# A helical minibinder against archaeal nitrogen regulatory protein P-II

A tyrosine on a loop just past the end of a helix is the landmark of this site on the archaeal nitrogen regulatory protein P-II. The helix leading up to it presents mostly small and polar side chains, while a neighboring helix carries lysines and a glutamate.

Target sequence: MKKIEAIIRETKFQEVKTKLTKLGIRGLTAYEVRGRGEQVGLLREGGNTDDYMSDDLVPKMKLEIVCIEEEVNKITSSIVANAYTGNSGDGKIFIYDVKDVIKISTGKNASQT

Starting binder sequence: GNEVNLNSPIFQKIMQAIAKAKLAGSRKLAVKSVAKIAKKAAKAGKVSKNKADYEFLLNMYEAIFGDEEEDEKEDKEFKKALALVFGPQ

The predicted pose of the binder on its target:
Amino acid sequence: MKKIEAIIRETKFQEVKTKLTKLGIRGLTAYEVRGRGEQVGLLREGGNTDDYMSDDLVPKMKLEIVCIEEEVNKITSSIVANAYTGNSGDGKIFIYDVKDVIKISTGKNASQT
Amino acid sequence: GNEVNLNSPIFQKIMQAIAKAKLAGSRKLAVKSVAKIAKKAAKAGKVSKNKADYEFLLNMYEAIFGDEEEDEKEDKEFKKALALVFGPQ
Repeated sequence: MKKIEAIIRETKFQEVKTKLTKLGIRGLTAYEVRGRGEQVGLLREGGNTDDYMSDDLVPKMKLEIVCIEEEVNKITSSIVANAYTGNSGDGKIFIYDVKDVIKISTGKNASQT
Repeated sequence: GNEVNLNSPIFQKIMQAIAKAKLAGSRKLAVKSVAKIAKKAAKAGKVSKNKADYEFLLNMYEAIFGDEEEDEKEDKEFKKALALVFGPQ
């Protein structure tokens, strides 16, 4: 079992969600987070030439998907395809090993052992 | 966390070409651009035979263009271009 965590632009969330739904993805959780944006140097016109680094956190969407290993490439490639702009701040995908999953309603695990 | 993509420069060029074709809304642009990159890379011996890279880029292409009406000729050309760089393994 794998867990995919994707941090993407909020403006790309609906497109990504729609495509993941078409893939039949189970166990999709999504919520808004705030992350540090890209460092922005401000070049001032007139009077000021200060470089300015913003440390503001910006809204992003975090997606969490637990899946079988065979689905990882399909899911991650779809997220990249539909979240991409080519600019800094497009986000990142993290892939984790998941030792086990326990369904609360039944107490049964997904290892099927 | 770790970055998802640790792939070759040729993989990155192809991925970016597919993404630019999405922005242009043009399957033909994706096929033409990727074929050009793949042929140039193969001629230069800059190939990275990797089934996972092949599948990732094919899945990306299908995620973008798979809802459109099929064009068997274009899809075959795209797969051939990917195979030139990443497969057969």

All structures and binding outcomes described here were predicted by computation, and none was measured.

In the starting model, the binder's first helix placed A19 against target Y84 and K22 beside target E15. Its third helix laid F56, M60, A63 and I64 along the target helix from N73 to A81, and binder D67, in the following loop, paired with target K19 and K22. Both chains have a K22, and edits always refer to the binder.

## 1. K22→L

K22→L was strongly disfavored by the calculation. The binder lysine had formed a salt bridge with target E15 and a hydrogen bond to the backbone of target A81, despite the like charge of target K12 nearby. Leucine can make neither bond, which may be why the binder could no longer be placed reliably.

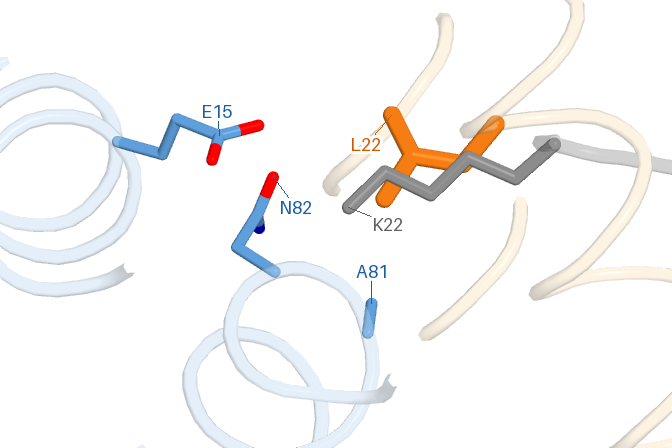
K22→L, with the old side chain in gray, the new one in orange, and target E15, A81 and N82 in blue. Only one of the repeated predictions is pictured each time, with dashes for its possible hydrogen bonds; the description keeps to bonds found in a majority of the models.

## 2. E72→K

E72→K left predicted binding about the same and was not kept. Neither side chain, on the binder's fourth helix, held a lasting contact with the target, so the charge reversal presumably had little to act on.

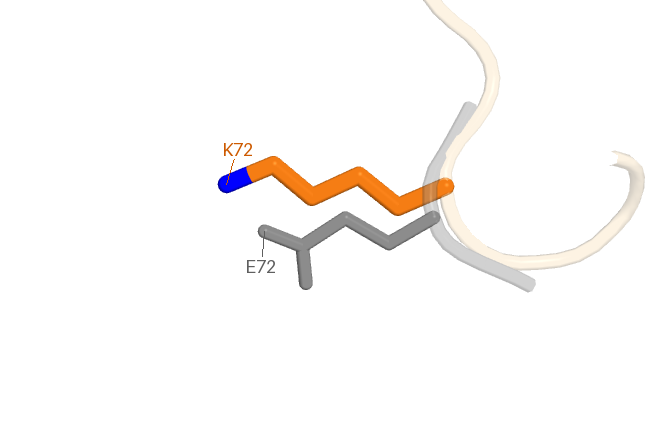
E72→K, with no target residue near enough to be drawn.

## 3. K22→M

The K22→M variant underperformed the start in silico. Methionine has roughly lysine's reach but lacks the charged tip that met target E15, and the docking became uncertain. Taken with the leucine result, this suggested that a hydrophobic chain alone was not enough here.

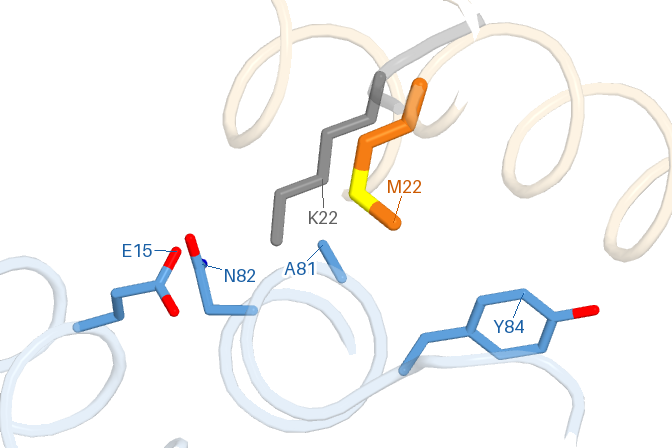
K22→M beside target E15, A81, N82 and Y84.

## 4. A52→T/F56→N/D67→N

A52→T/F56→N/D67→N gave a far poorer predicted binder. Binder A52 had only grazed target N73, but F56 had covered target N73, T76, S77 and V80, and D67 had paired with the target lysines. The variant had no well-defined placement. Losing the aromatic ring is a plausible cause, though this step did not separate the edits.

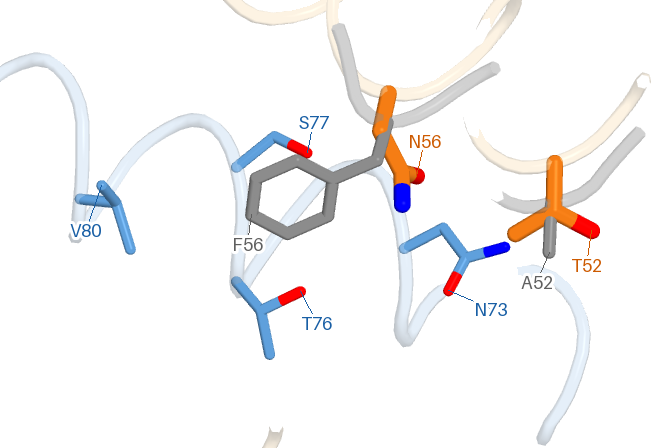
F56→N and A52→T with target N73, T76, S77 and V80.

## 5. F56→Y

F56→Y was computed to be unfavorable. Phenylalanine had rested on the target helix, whereas tyrosine yielded no dependable model of the complex. The added hydroxyl may have lacked room or a hydrogen-bonding partner. The start remained the best design so far.

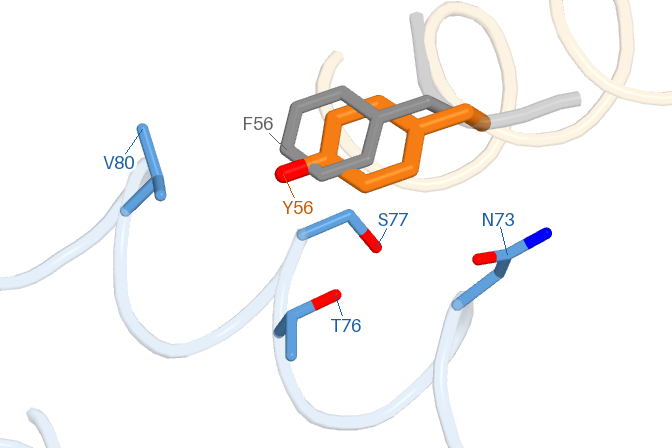
F56→Y alongside target N73, T76, S77 and V80.

## 6. A19→L

A19→L outperformed the start by a wide margin in silico and was carried forward. Like alanine, leucine lay against target Y84, but its larger hydrocarbon surface probably covered the ring more fully. Binder L23 now met Y84 as well, while binder F56 lost touch with target V80.

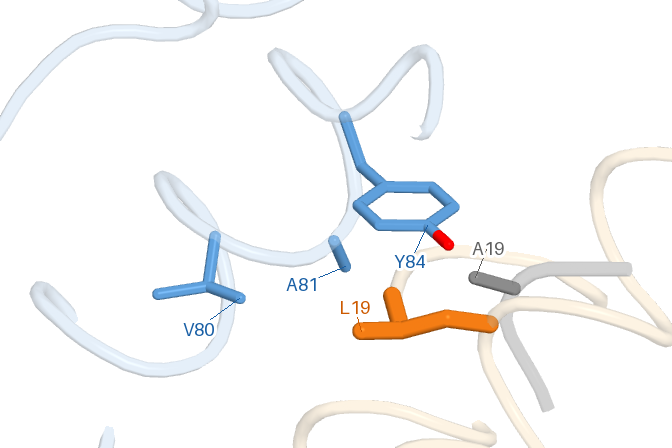
A19→L with target V80, A81 and Y84.

## 7. V4→N/K22→D/D67→W

V4→N/K22→D/D67→W was expected to hurt badly, and no trustworthy arrangement of the complex emerged. Binder V4, in a loop, had merely brushed target N73. Binder K22 had bonded to target E15 and the backbone of A81 and N82, where aspartate would probably be repelled, and tryptophan removed the charge that binder D67 had offered the target lysines. The blame could not be assigned to any one edit.

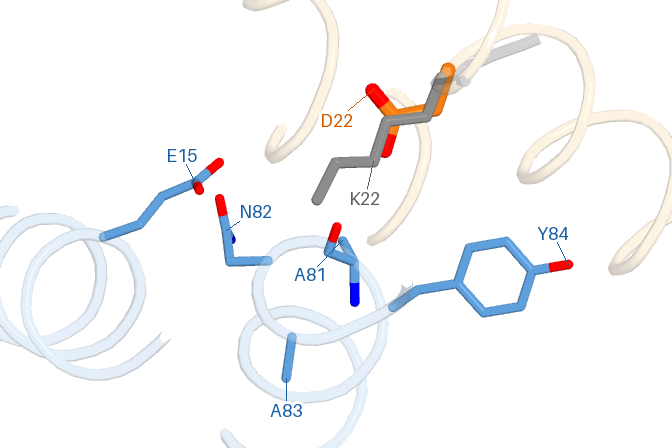
K22→D among target E15, A81, N82, A83 and Y84.

## 8. A63→S

The calculation favored A63→S, which joined L19 in the best design so far. Serine preserved alanine's backbone hydrogen bond to target K19 and its fit against target S78, while adding hydrogen bonds to S78 and N82. A small hydroxyl seemed well suited to this polar spot. Elsewhere, binder Q16 gained a hydrogen bond to target Y84.

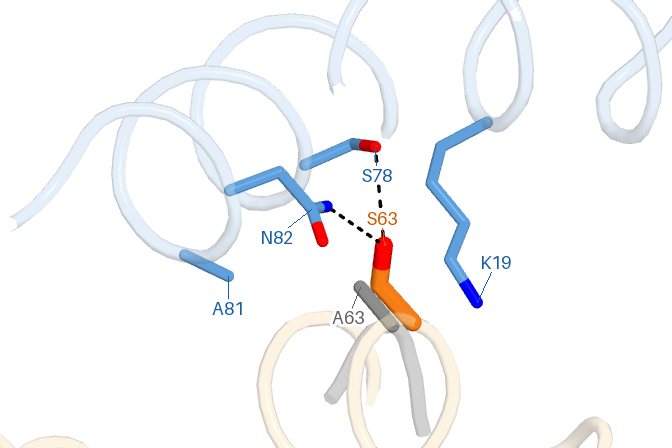
A63→S with target K19, S78, A81 and N82.

## 9. L23→V

L23→V made a poorer predicted binder. Both residues touched target Y84 from the first helix, so no lost contact explained the result. Valine is shorter and less comfortable in a helix, and either property may have mattered.

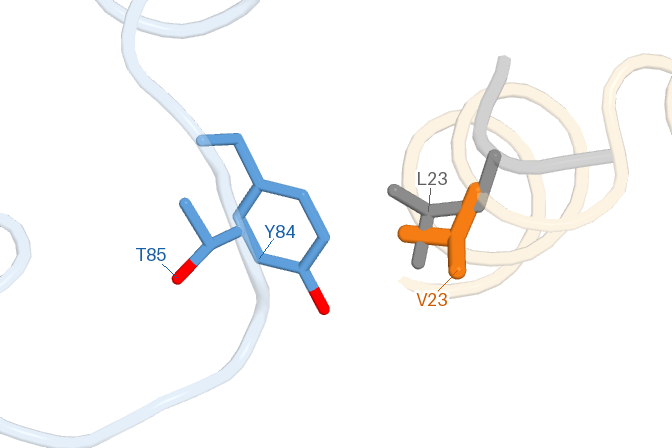
L23→V next to target Y84 and T85.

## 10. L19→P/S63→N/I64→V

L19→P/S63→N/I64→V was computed to be highly unfavorable. Proline still reached target Y84 and asparagine retained serine's hydrogen-bonding partners, but valine only skimmed target A81, where isoleucine had sat firmly. In the first helix, binder Q16 lost its hydrogen bond to target Y84, and binder K22 its bond to the target A81 backbone. Proline may have distorted that helix, although its effect was not isolated.

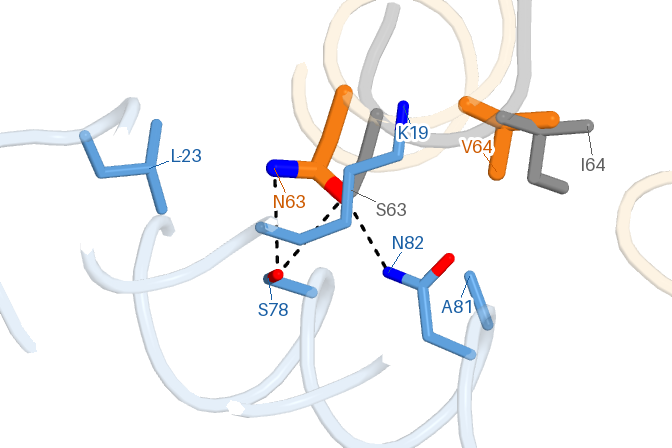
S63→N and I64→V with target K19, L23, S78, A81 and N82.

## 11. L19→F/A52→L/I64→H

In silico, L19→F/A52→L/I64→H greatly underperformed the best design so far. Phenylalanine stayed on target Y84, leucine remained marginal at target N73, and histidine added a hydrogen bond to the target A81 backbone. Binder F56 regained target V80, but binder K22 lost its hydrogen bond to target A81, and binder L23 and M60 came away from target Y84 and S77, respectively. Together, the bulkier residues may have shifted their neighbors out of position.

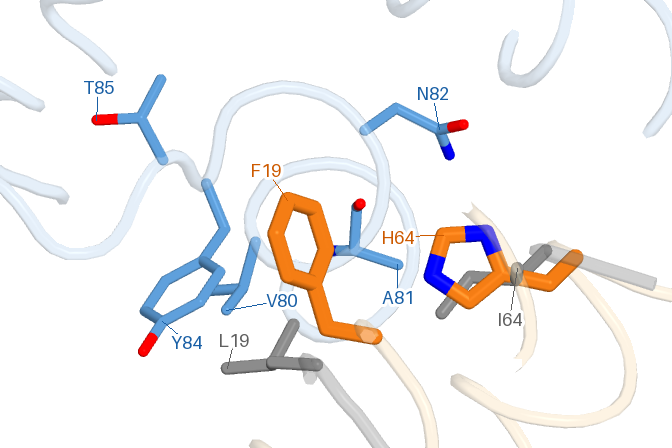
L19→F and I64→H with target V80, A81, N82, Y84 and T85.

## 12. S63→N

On its own, S63→N was disfavored by the calculation. Asparagine kept the same target partners, K19, S78 and N82, but the bond from binder Q16 to target Y84 disappeared again. Perhaps the larger side chain altered how the binder sat.

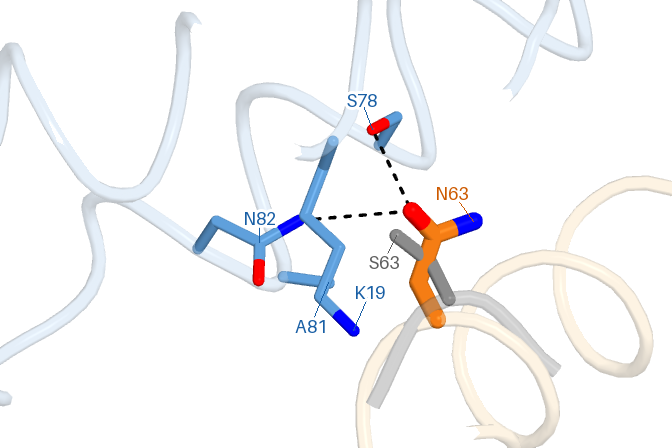
S63→N beside target K19, S78, A81 and N82.

## 13. M60→F

M60→F produced a much poorer predicted binder. The ring kept methionine's contacts with target S77 and A81 and added V80, while binder K22 was no longer close to target K12. These changes look harmless and do not explain the outcome. One possibility is that a rigid ring fitted between the helices less well than a flexible chain.

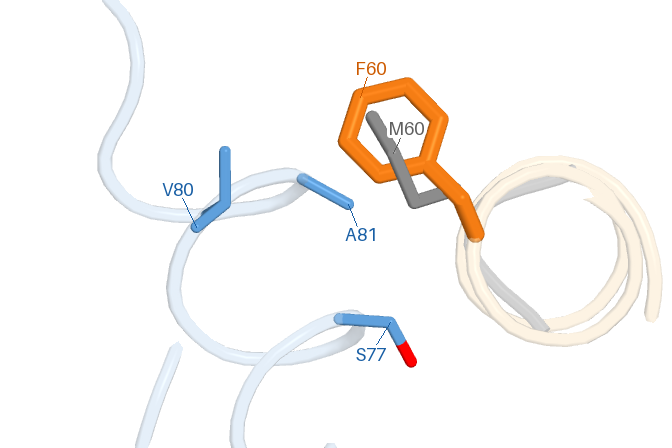
M60→F against target S77, V80 and A81.

## 14. L23→H

L23→H was expected to hurt binding. Leucine had leaned on target Y84, whereas the more polar histidine found no stable partner. As with valine, the result suggested that this position benefits from leucine's nonpolar reach.

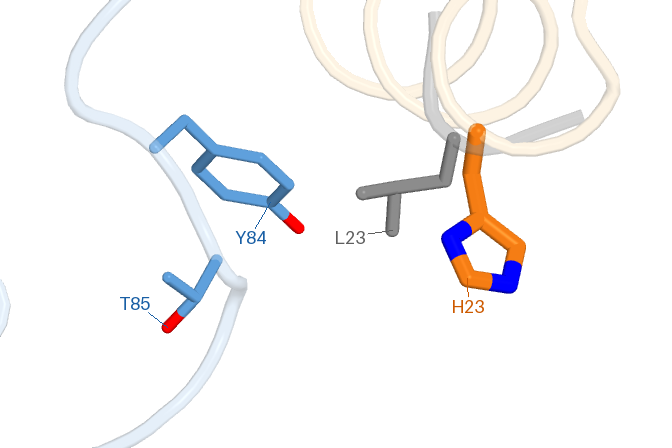
L23→H with target Y84 and T85.

## 15. L6→F/A52→D/D67→E

L6→F/A52→D/D67→E was computed to be favorable, and all three edits were carried forward. Binder loop position 6 had no persistent target contact before or after. Position 52 went from a glancing touch on target N73 to a backbone hydrogen bond with it, and E67 preserved the salt bridges to target K19 and K22. The new bond may have contributed, but the gain belongs to the set.

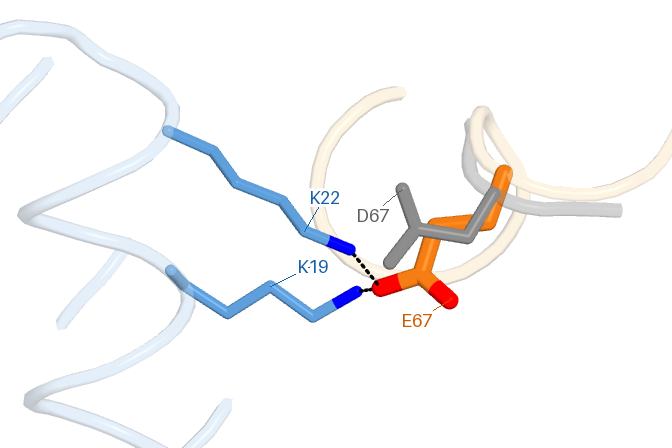
D67→E facing target K19 and K22.

## 16. E67→L

E67→L was about neutral in the calculation and was not kept. Leucine gave up the salt bridges to target K19 and K22 without forming a lasting replacement. Those pairs apparently added little in this design, as is common when charges are exposed to water.

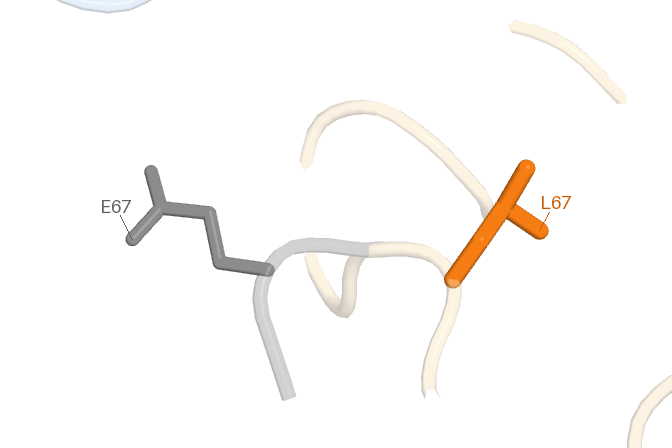
E67→L, with the old binder laid onto the new pose and no target residue close enough to be drawn.

## The best design and what the target wants

The design from step 15 ranked highest and was a far better predicted binder than the start. It carried L6→F/A19→L/A52→D/A63→S/D67→E.

Final binder sequence: GNEVNFNSPIFQKIMQAILKAKLAGSRKLAVKSVAKIAKKAAKAGKVSKNKDDYEFLLNMYESIFGEEEEDEKEDKEFKKALALVFGPQ

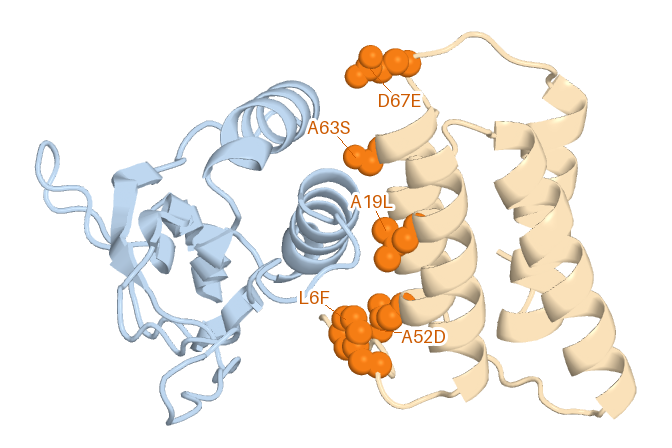
The final complex, with the target in pale blue, the binder in pale orange and side chains that differ from the start as orange spheres.

Its interface was modelled with confidence. On the binder's first helix, the predictions favor leucines at 19 and 23 to cover target Y84, and lysine at 22 to engage target E15 and the A81 backbone.

On the third helix, they favor phenylalanine at 56, methionine at 60 and isoleucine at 64 along the target surface from N73 to A81, although 64 was varied only alongside other edits. Position 63 is best served by a small serine that bonds to target S78 and N82. Binder D52 and N59 add hydrogen bonds to target N73, while an acid at 67 complements the target lysines but appears dispensable.

The predictions argue against removing the positive charge at binder position 22, shortening 23 or making it polar, adding a hydroxyl at 56, and putting bulkier side chains at 60 or 63, even when the existing contacts seem to survive.